Designing a nanobody against a DUF3291 domain-containing protein

The starting design is a 124-residue nanobody that sits against a mostly helical face of the target, a DUF3291 domain-containing protein.

Target sequence: MTEHHLAQVNIGRIVAPLDSPELADFVAQQPEINALADRSPGFVWRMVDDGGADATGLRPDGNDALLLINCSVWESVEALRNFTYHSDHLRVLSRRREWFRRMAEAHQAMWWIPAGHRPTVAEAMERVALLREHGPGPEAFTFRDPYPVPAPAPAVRL

Starting design: EVQLVESGGGLVRAGGSLRLSCAASLRSPGDTIISMGWFRQDPGKEREFVAAISWYSGSTSYPDSVKGRFTISKDNARNAVYLQMNNLKPEDTAVYYCAVAVEEEGEDEPSLYWGQGTQVTVSS

Predicted starting complex, target first:
Amino acid sequence: MTEHHLAQVNIGRIVAPLDSPELADFVAQQPEINALADRSPGFVWRMVDDGGADATGLRPDGNDALLLINCSVWESVEALRNFTYHSDHLRVLSRRREWFRRMAEAHQAMWWIPAGHRPTVAEAMERVALLREHGPGPEAFTFRDPYPVPAPAPAVRL
Amino acid sequence: EVQLVESGGGLVRAGGSLRLSCAASLRSPGDTIISMGWFRQDPGKEREFVAAISWYSGSTSYPDSVKGRFTISKDNARNAVYLQMNNLKPEDTAVYYCAVAVEEEGEDEPSLYWGQGTQVTVSS
Repeated sequence: MTEHHLAQVNIGRIVAPLDSPELADFVAQQPEINALADRSPGFVWRMVDDGGADATGLRPDGNDALLLINCSVWESVEALRNFTYHSDHLRVLSRRREWFRRMAEAHQAMWWIPAGHRPTVAEAMERVALLREHGPGPEAFTFRDPYPVPAPAPAVRL
Repeated sequence: EVQLVESGGGLVRAGGSLRLSCAASLRSPGDTIISMGWFRQDPGKEREFVAAISWYSGSTSYPDSVKGRFTISKDNARNAVYLQMNNLKPEDTAVYYCAVAVEEEGEDEPSLYWGQGTQVTVSS
């Protein structure tokens, strides 16, 4: 059974408040990018704020208004890779430094979830923390170091 | 730095064909191409996606505006990508930019690099 989906999170520090002129193009791109994801093969779900159309209202730390979180679910690593690097998404990715500061520590993570599961902000932040503390592994990984779908039999320590 | 060398642009009548080429030179043997593609831009407009190809699988992607007329292909040995453009229309007139996404050693996310662009002009 293809009973797992790929969860992905990215955290970004915006250079100015969302309602500033510096972020206007970033905010304006969100409907188009979300529509692109919706029609991309292997897209399953994305996290949105309460009553909102996108993720721009979500914060991993409510005390930091400049720290944004995006979380989505895909059928496979290749589905996410195709959307991220083999589509019109490249156009907005090429402008990321206009909107986001460089972050010194890991700010993107991927992990496998049971099909039908919807990650929370807290769950996604735990996966980022695992990646930061231990580097890539079966519980949190990156495009550079991907890990396969977990075995269906109970895993045991060896 | 990663270098991209584009060629093949020019002037062509509507209905004609052109083939664009782009070769990438990576700065380090540890770096890996993950995607190459083409964008185009009219003056005063945002760049428009034209085609991309996955370096791993060879999967291709096109918007509806060029699907069936344009074909992207690659040569992994030369780190090169090609765009065959058939049945060209005046609305295909633009500067065409090659793009490459590179996984760089020691980096958490791929870097994106652009070529200098090549002019394609389609006359009526």

Numbering runs sequentially along each chain, without an antibody scheme. Binder I34 and S35 in CDR1 meet target Y85, while S35 and the CDR2 residues A52, S54 and S61 surround target H86. Framework residues cover target S87, D88, L90 and R91, and CDR3 reaches target Y85, L90, S94, H107 and R144. Every structure and binding outcome here comes from a prediction model, and none is measured.

1. Problem: Binder L112 in CDR3 rests on target L90 and S94. What does L112F do?

Solution: The variant is predicted to bind more tightly, and the mutation is kept. F112 touches the same two residues, so its broader ring probably covers this patch of helix more fully.

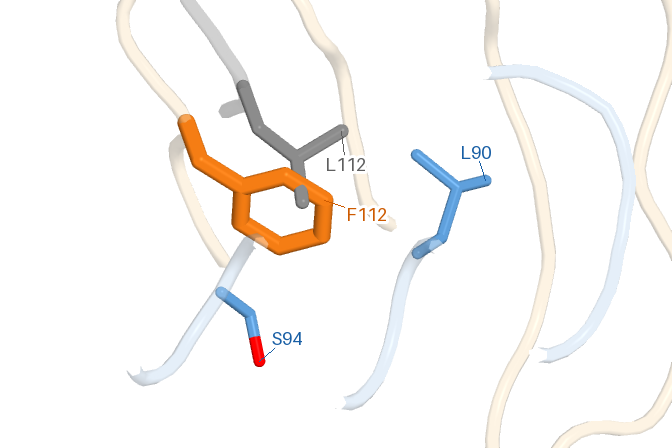
L112F beside target L90 and S94, with the old side chain gray, the new one orange and target residues blue. The close-ups each come from a single predicted structure, whose polar contacts are dashed; the text goes by what most predictions agree on, which may be fewer bonds.

2. Problem: In CDR3, D108 grazes target A104, while E109 forms salt bridges with target R96 and R97 and a hydrogen bond with H107. What follows from D108E with E109D?

Solution: The pair is superior by the score, and both are carried forward. E108 packs on target A106 and H107 and hydrogen-bonds to H107 and the Q108 backbone. D109 retains the R97 salt bridge and hydrogen-bonds to target H107 and Q108. Trading lengths may place the two acids better, though neither can be credited alone.

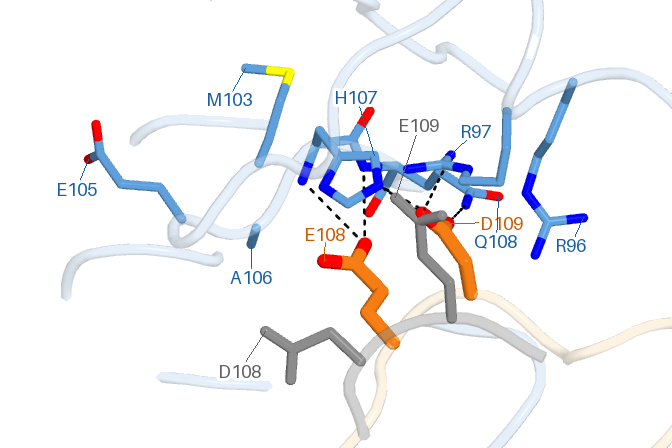
D108E and E109D with target R96, R97, A106, H107 and Q108.

3. Problem: Binder A101 in CDR3 only brushes target L90. How does A101R fare?

Solution: It is predicted to bind much more weakly and is dropped. The model cannot place the binder reliably. A long, charged side chain plausibly lacks room beside this leucine.

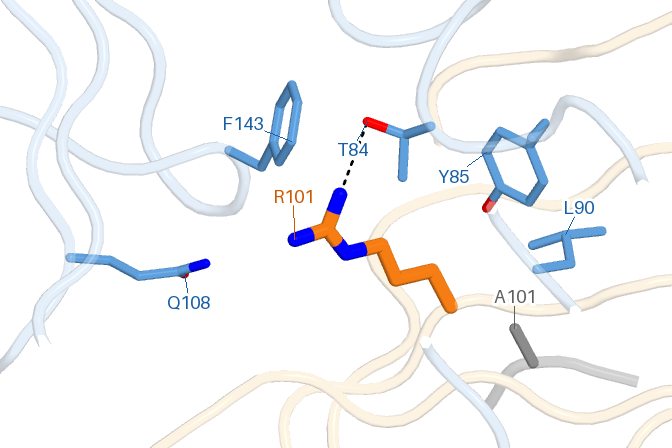
A101R with target T84, Y85 and L90.

4. Problem: P110 in CDR3 lies against target Y85, and its backbone hydrogen-bonds to target R96. What happens with P110L?

Solution: This variant is inferior by the score, so proline stays. Leucine preserves both contacts, but binder E108 loses its hydrogen bonds to target H107. Proline's stiffness may help shape the loop.

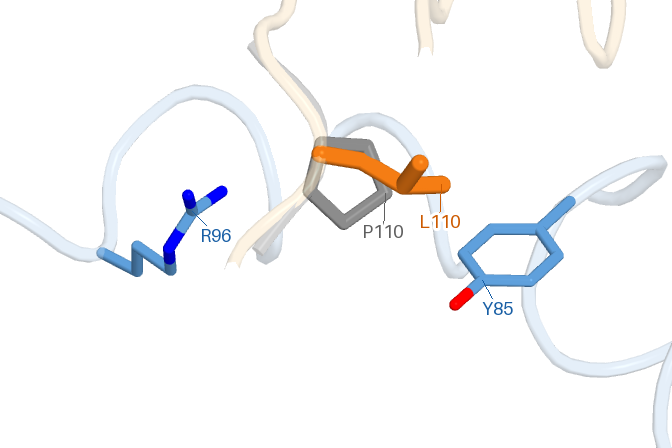
P110L with target Y85 and R96.

5. Problem: In CDR3, S111 lightly touches target R96, and F112 packs on target L90 and S94. What comes of S111Q with F112N?

Solution: Predicted binding is much weaker, and neither is kept. Both new residues merely skim the target, the binder shifts, and its S35 loses hold of target Y85 and H86. Losing the ring is a likely cause, but S111Q may contribute.

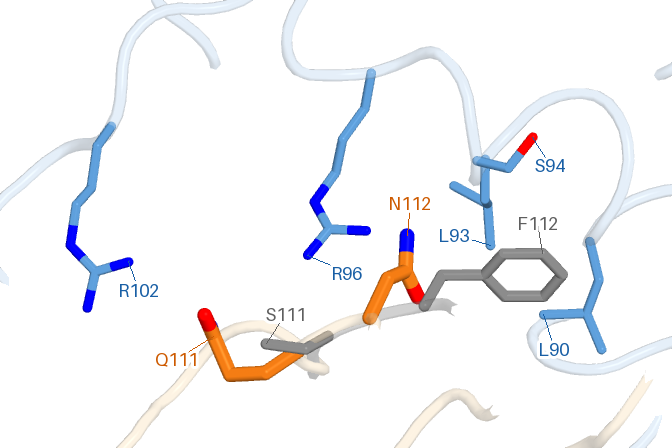
S111Q and F112N with target L90, L93, S94, R96 and R102.

6. Problem: Binder D109 packs on target R96, pairs with R97 and hydrogen-bonds to H107 and Q108. What does D109P do?

Solution: The score finds it far inferior, and aspartate remains. Proline makes only a backbone hydrogen bond to target R96, and neighboring binder E108 loses contacts too. This arginine-rich patch probably favors an acid, and proline may also distort the loop.

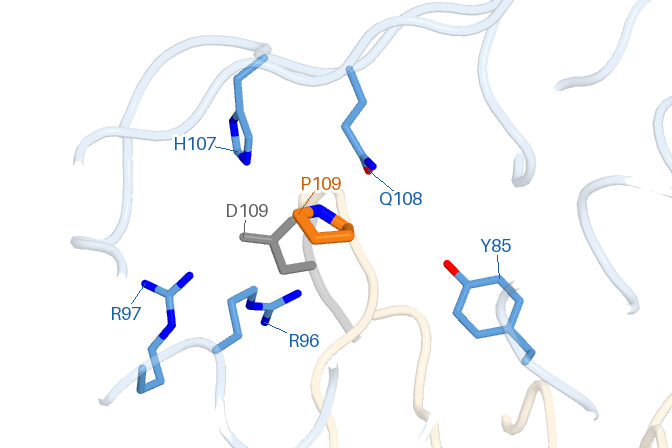
D109P with target R96, R97, H107 and Q108.

7. Problem: Binder S35 in CDR1 packs on target Y85 and hydrogen-bonds to its backbone and to H86. How does S35Y compare with the best design so far?

Solution: It is predicted to bind more weakly and is set aside. Tyrosine touches more of the target, including H89, L90 and L93, but both original hydrogen bonds go and the binder moves. The ring seems to fit only by displacing the interface.

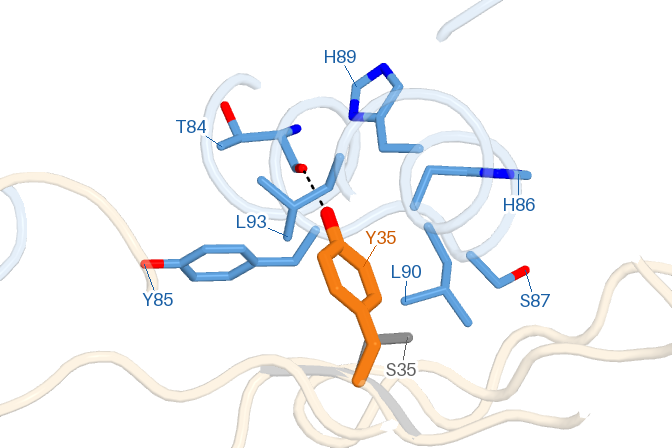
S35Y with target T84, Y85, H86, H89, L90 and L93, the old binder laid onto the new pose.

8. Problem: Binder P110 still meets target Y85 and R96. What is the effect of P110Y?

Solution: By the score it is inferior, and proline is retained. Tyrosine adds packing on target L93 and R96, yet binder E108 again loses its hydrogen bonds to target H107. Both replacements suggest that loop shape matters more here than added surface.

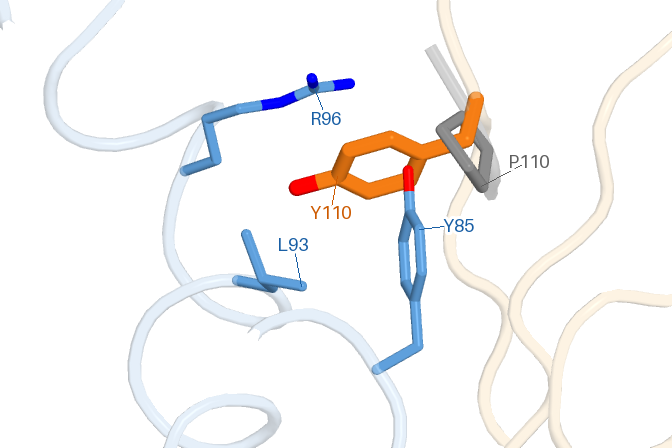
P110Y with target Y85, L93 and R96.

9. Problem: S61 in CDR2 hydrogen-bonds to the backbone of target H86. What happens with S61F?

Solution: The variant is predicted to bind much more tightly and becomes the best design so far. F61 gives up the hydrogen bond and packs on target N82 and H86. In the framework, F49 now also meets target H86, and the R47 backbone bonds to target R91. The ring probably fills space that serine leaves open, helping the binder settle.

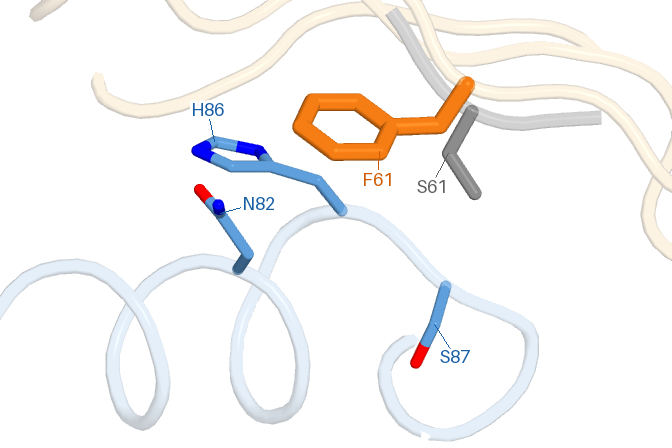
S61F with target N82, H86 and S87.

10. Problem: I53 in CDR2 has only a glancing contact with target H86. What does I53W do?

Solution: Predicted binding is about the same, and isoleucine stays. Tryptophan makes no lasting target contact, so this side chain likely points away from the interface.

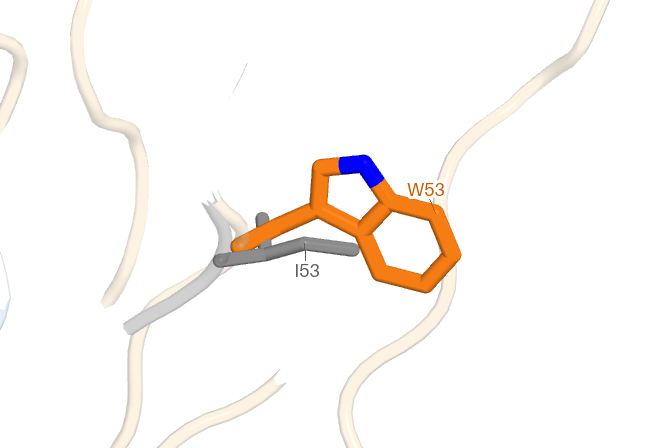
I53W, with no target residue close enough to be drawn.

11. Problem: A52 in CDR2 packs on target H86, and binder F112 now spans target Y85, L90, L93, S94 and R96. What follows from A52G with F112W?

Solution: The pair is far inferior by the score and is discarded. Glycine loses target H86, as does the hydrogen bond from binder S54, while tryptophan holds only target L90 and S94. Poorer packing at either site could be responsible.

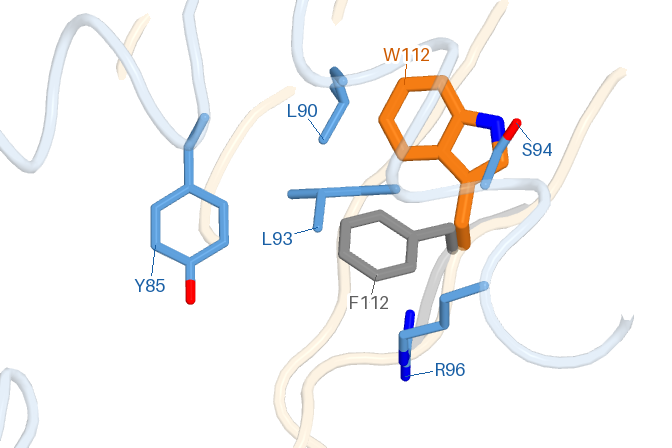
F112W with target Y85, L90, L93, S94 and R96.

12. Problem: Binder S35 bonds to target Y85 and H86, and binder F61 packs on target N82 and H86. How does S35E with F61Y fare?

Solution: It is predicted to bind far more weakly, and neither mutation is kept. No dependable pose emerges. Glutamate may crowd the serine's site, but the added hydroxyl at 61 is never tested alone.

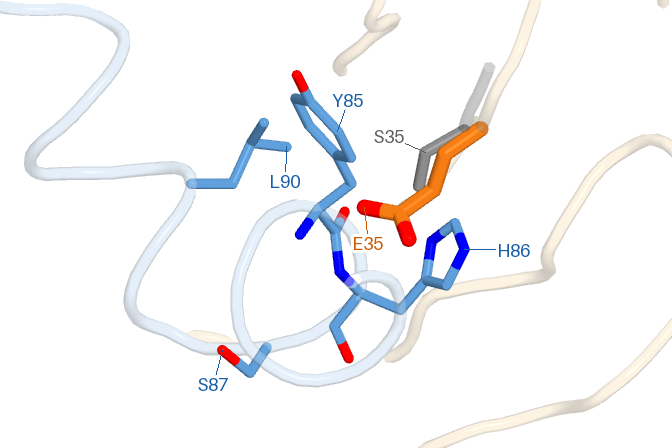
S35E with target Y85, H86, S87 and L90, the variant laid onto the earlier design's pose.

13. Problem: With binder S35 still against target Y85 and H86, what does S35R do?

Solution: The score rates it far inferior, so serine stays. The binder's placement is again uncertain. Aromatic, acidic and basic replacements all exceed serine in size, which suggests that space is the limit.

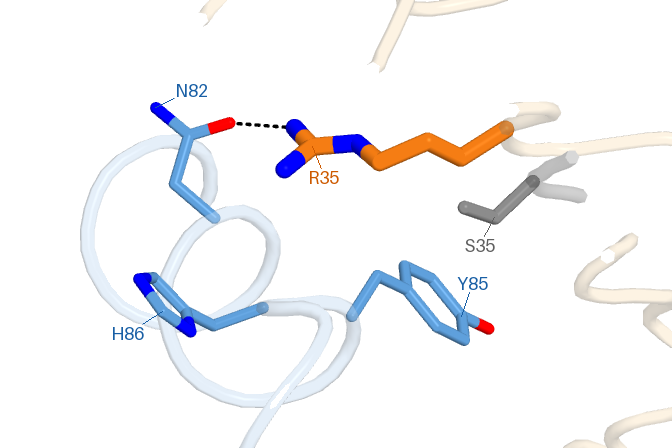
S35R with target N82, Y85 and H86.

14. Problem: Binder E108 now just packs on target H107. What comes of E108Y?

Solution: The score is essentially unchanged, and glutamate is retained. Tyrosine lies along target A104 through H107, and binder D109 regains its salt bridge to target R97, while binder F112 loses target Y85. Gains and losses may cancel, and the charge at 108 appears dispensable.

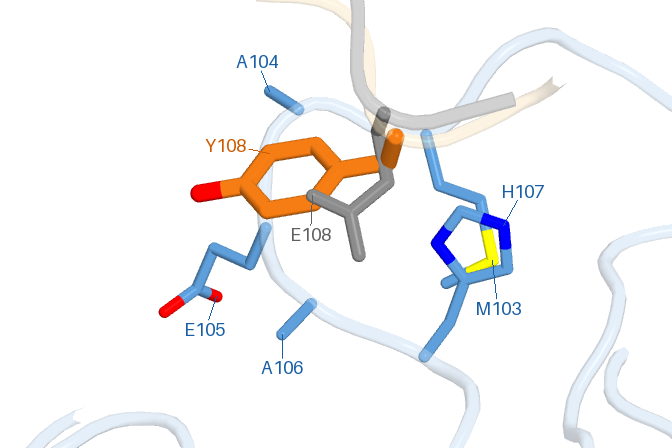
E108Y with target A104, E105, A106 and H107.

15. Problem: Binder S35 holds target Y85 and H86, and binder A101 sits just within reach of target L90. What happens with S35Y and A101I together?

Solution: Much weaker binding is predicted, and both are dropped. The model settles on no trustworthy arrangement. Crowding fits the earlier variants at both positions, though the share of each mutation is unknown.

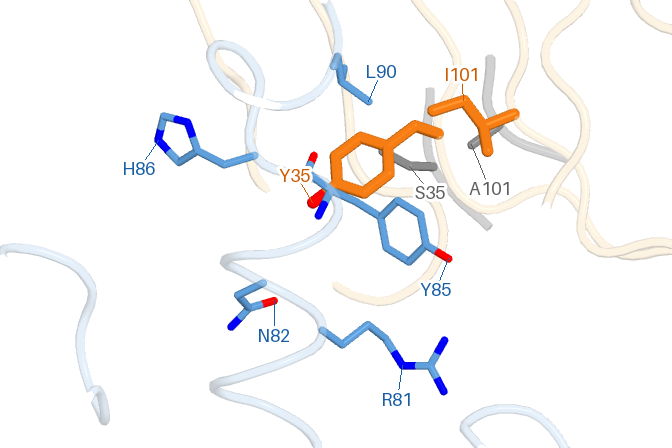
S35Y and A101I with target Y85, H86 and L90.

16. Problem: S54 in CDR2 packs on target H86 and hydrogen-bonds to it. What does S54T do?

Solution: This variant is far inferior by the score and is not kept. Threonine still touches target H86 but loses the hydrogen bond, and binder Y56 and S57 lose target R81 and E78. The extra methyl group may push CDR2 out of position.

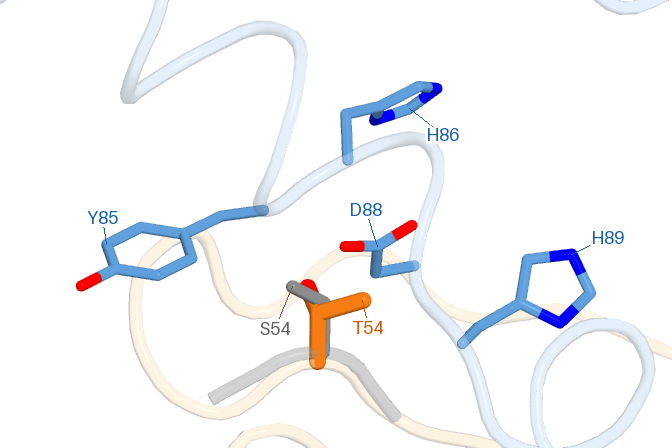
S54T with target Y85, H86, D88 and H89, the old binder laid onto the new pose.

The best design overall is variant 9, carrying S61F, D108E, E109D and L112F. It is predicted to bind much more tightly than the start, with a confidently modelled interface.

Final design: EVQLVESGGGLVRAGGSLRLSCAASLRSPGDTIISMGWFRQDPGKEREFVAAISWYSGSTFYPDSVKGRFTISKDNARNAVYLQMNNLKPEDTAVYYCAVAVEEEGEEDPSFYWGQGTQVTVSS

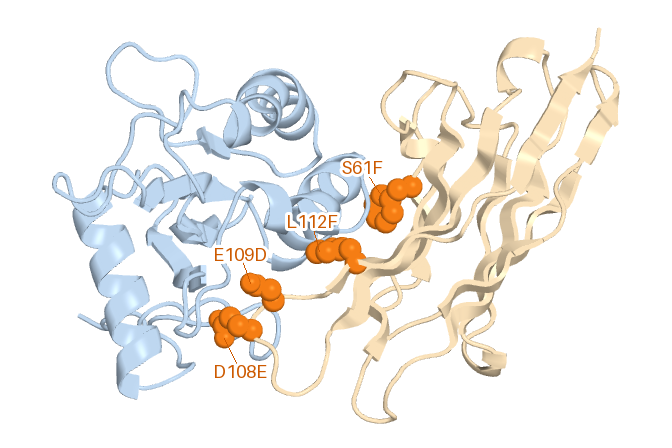
The whole final complex, with the target pale blue, the binder pale orange and side chains that differ from the start as orange spheres.

The predictions favor a binder that fits closely around target Y85 and H86, with small hydrogen-bonding serines at binder positions 35 and 54. They favor phenylalanine at 61, against target N82 and H86, and at 112, over the helix bearing target L90, L93 and S94. In CDR3 they prefer an acid at 109, near target R97 and H107, and proline at 110. Binder framework residues F39, E46, F49 and W114 also carry the modelled interface, but go untested. Positions 53 and 108 accept an aromatic residue without benefit. The changes to avoid are added bulk at 35, 54 and probably 101, proline at 109, and replacement of P110. Variants that alter A52 or F112 also fare poorly, though only in combination with another mutation.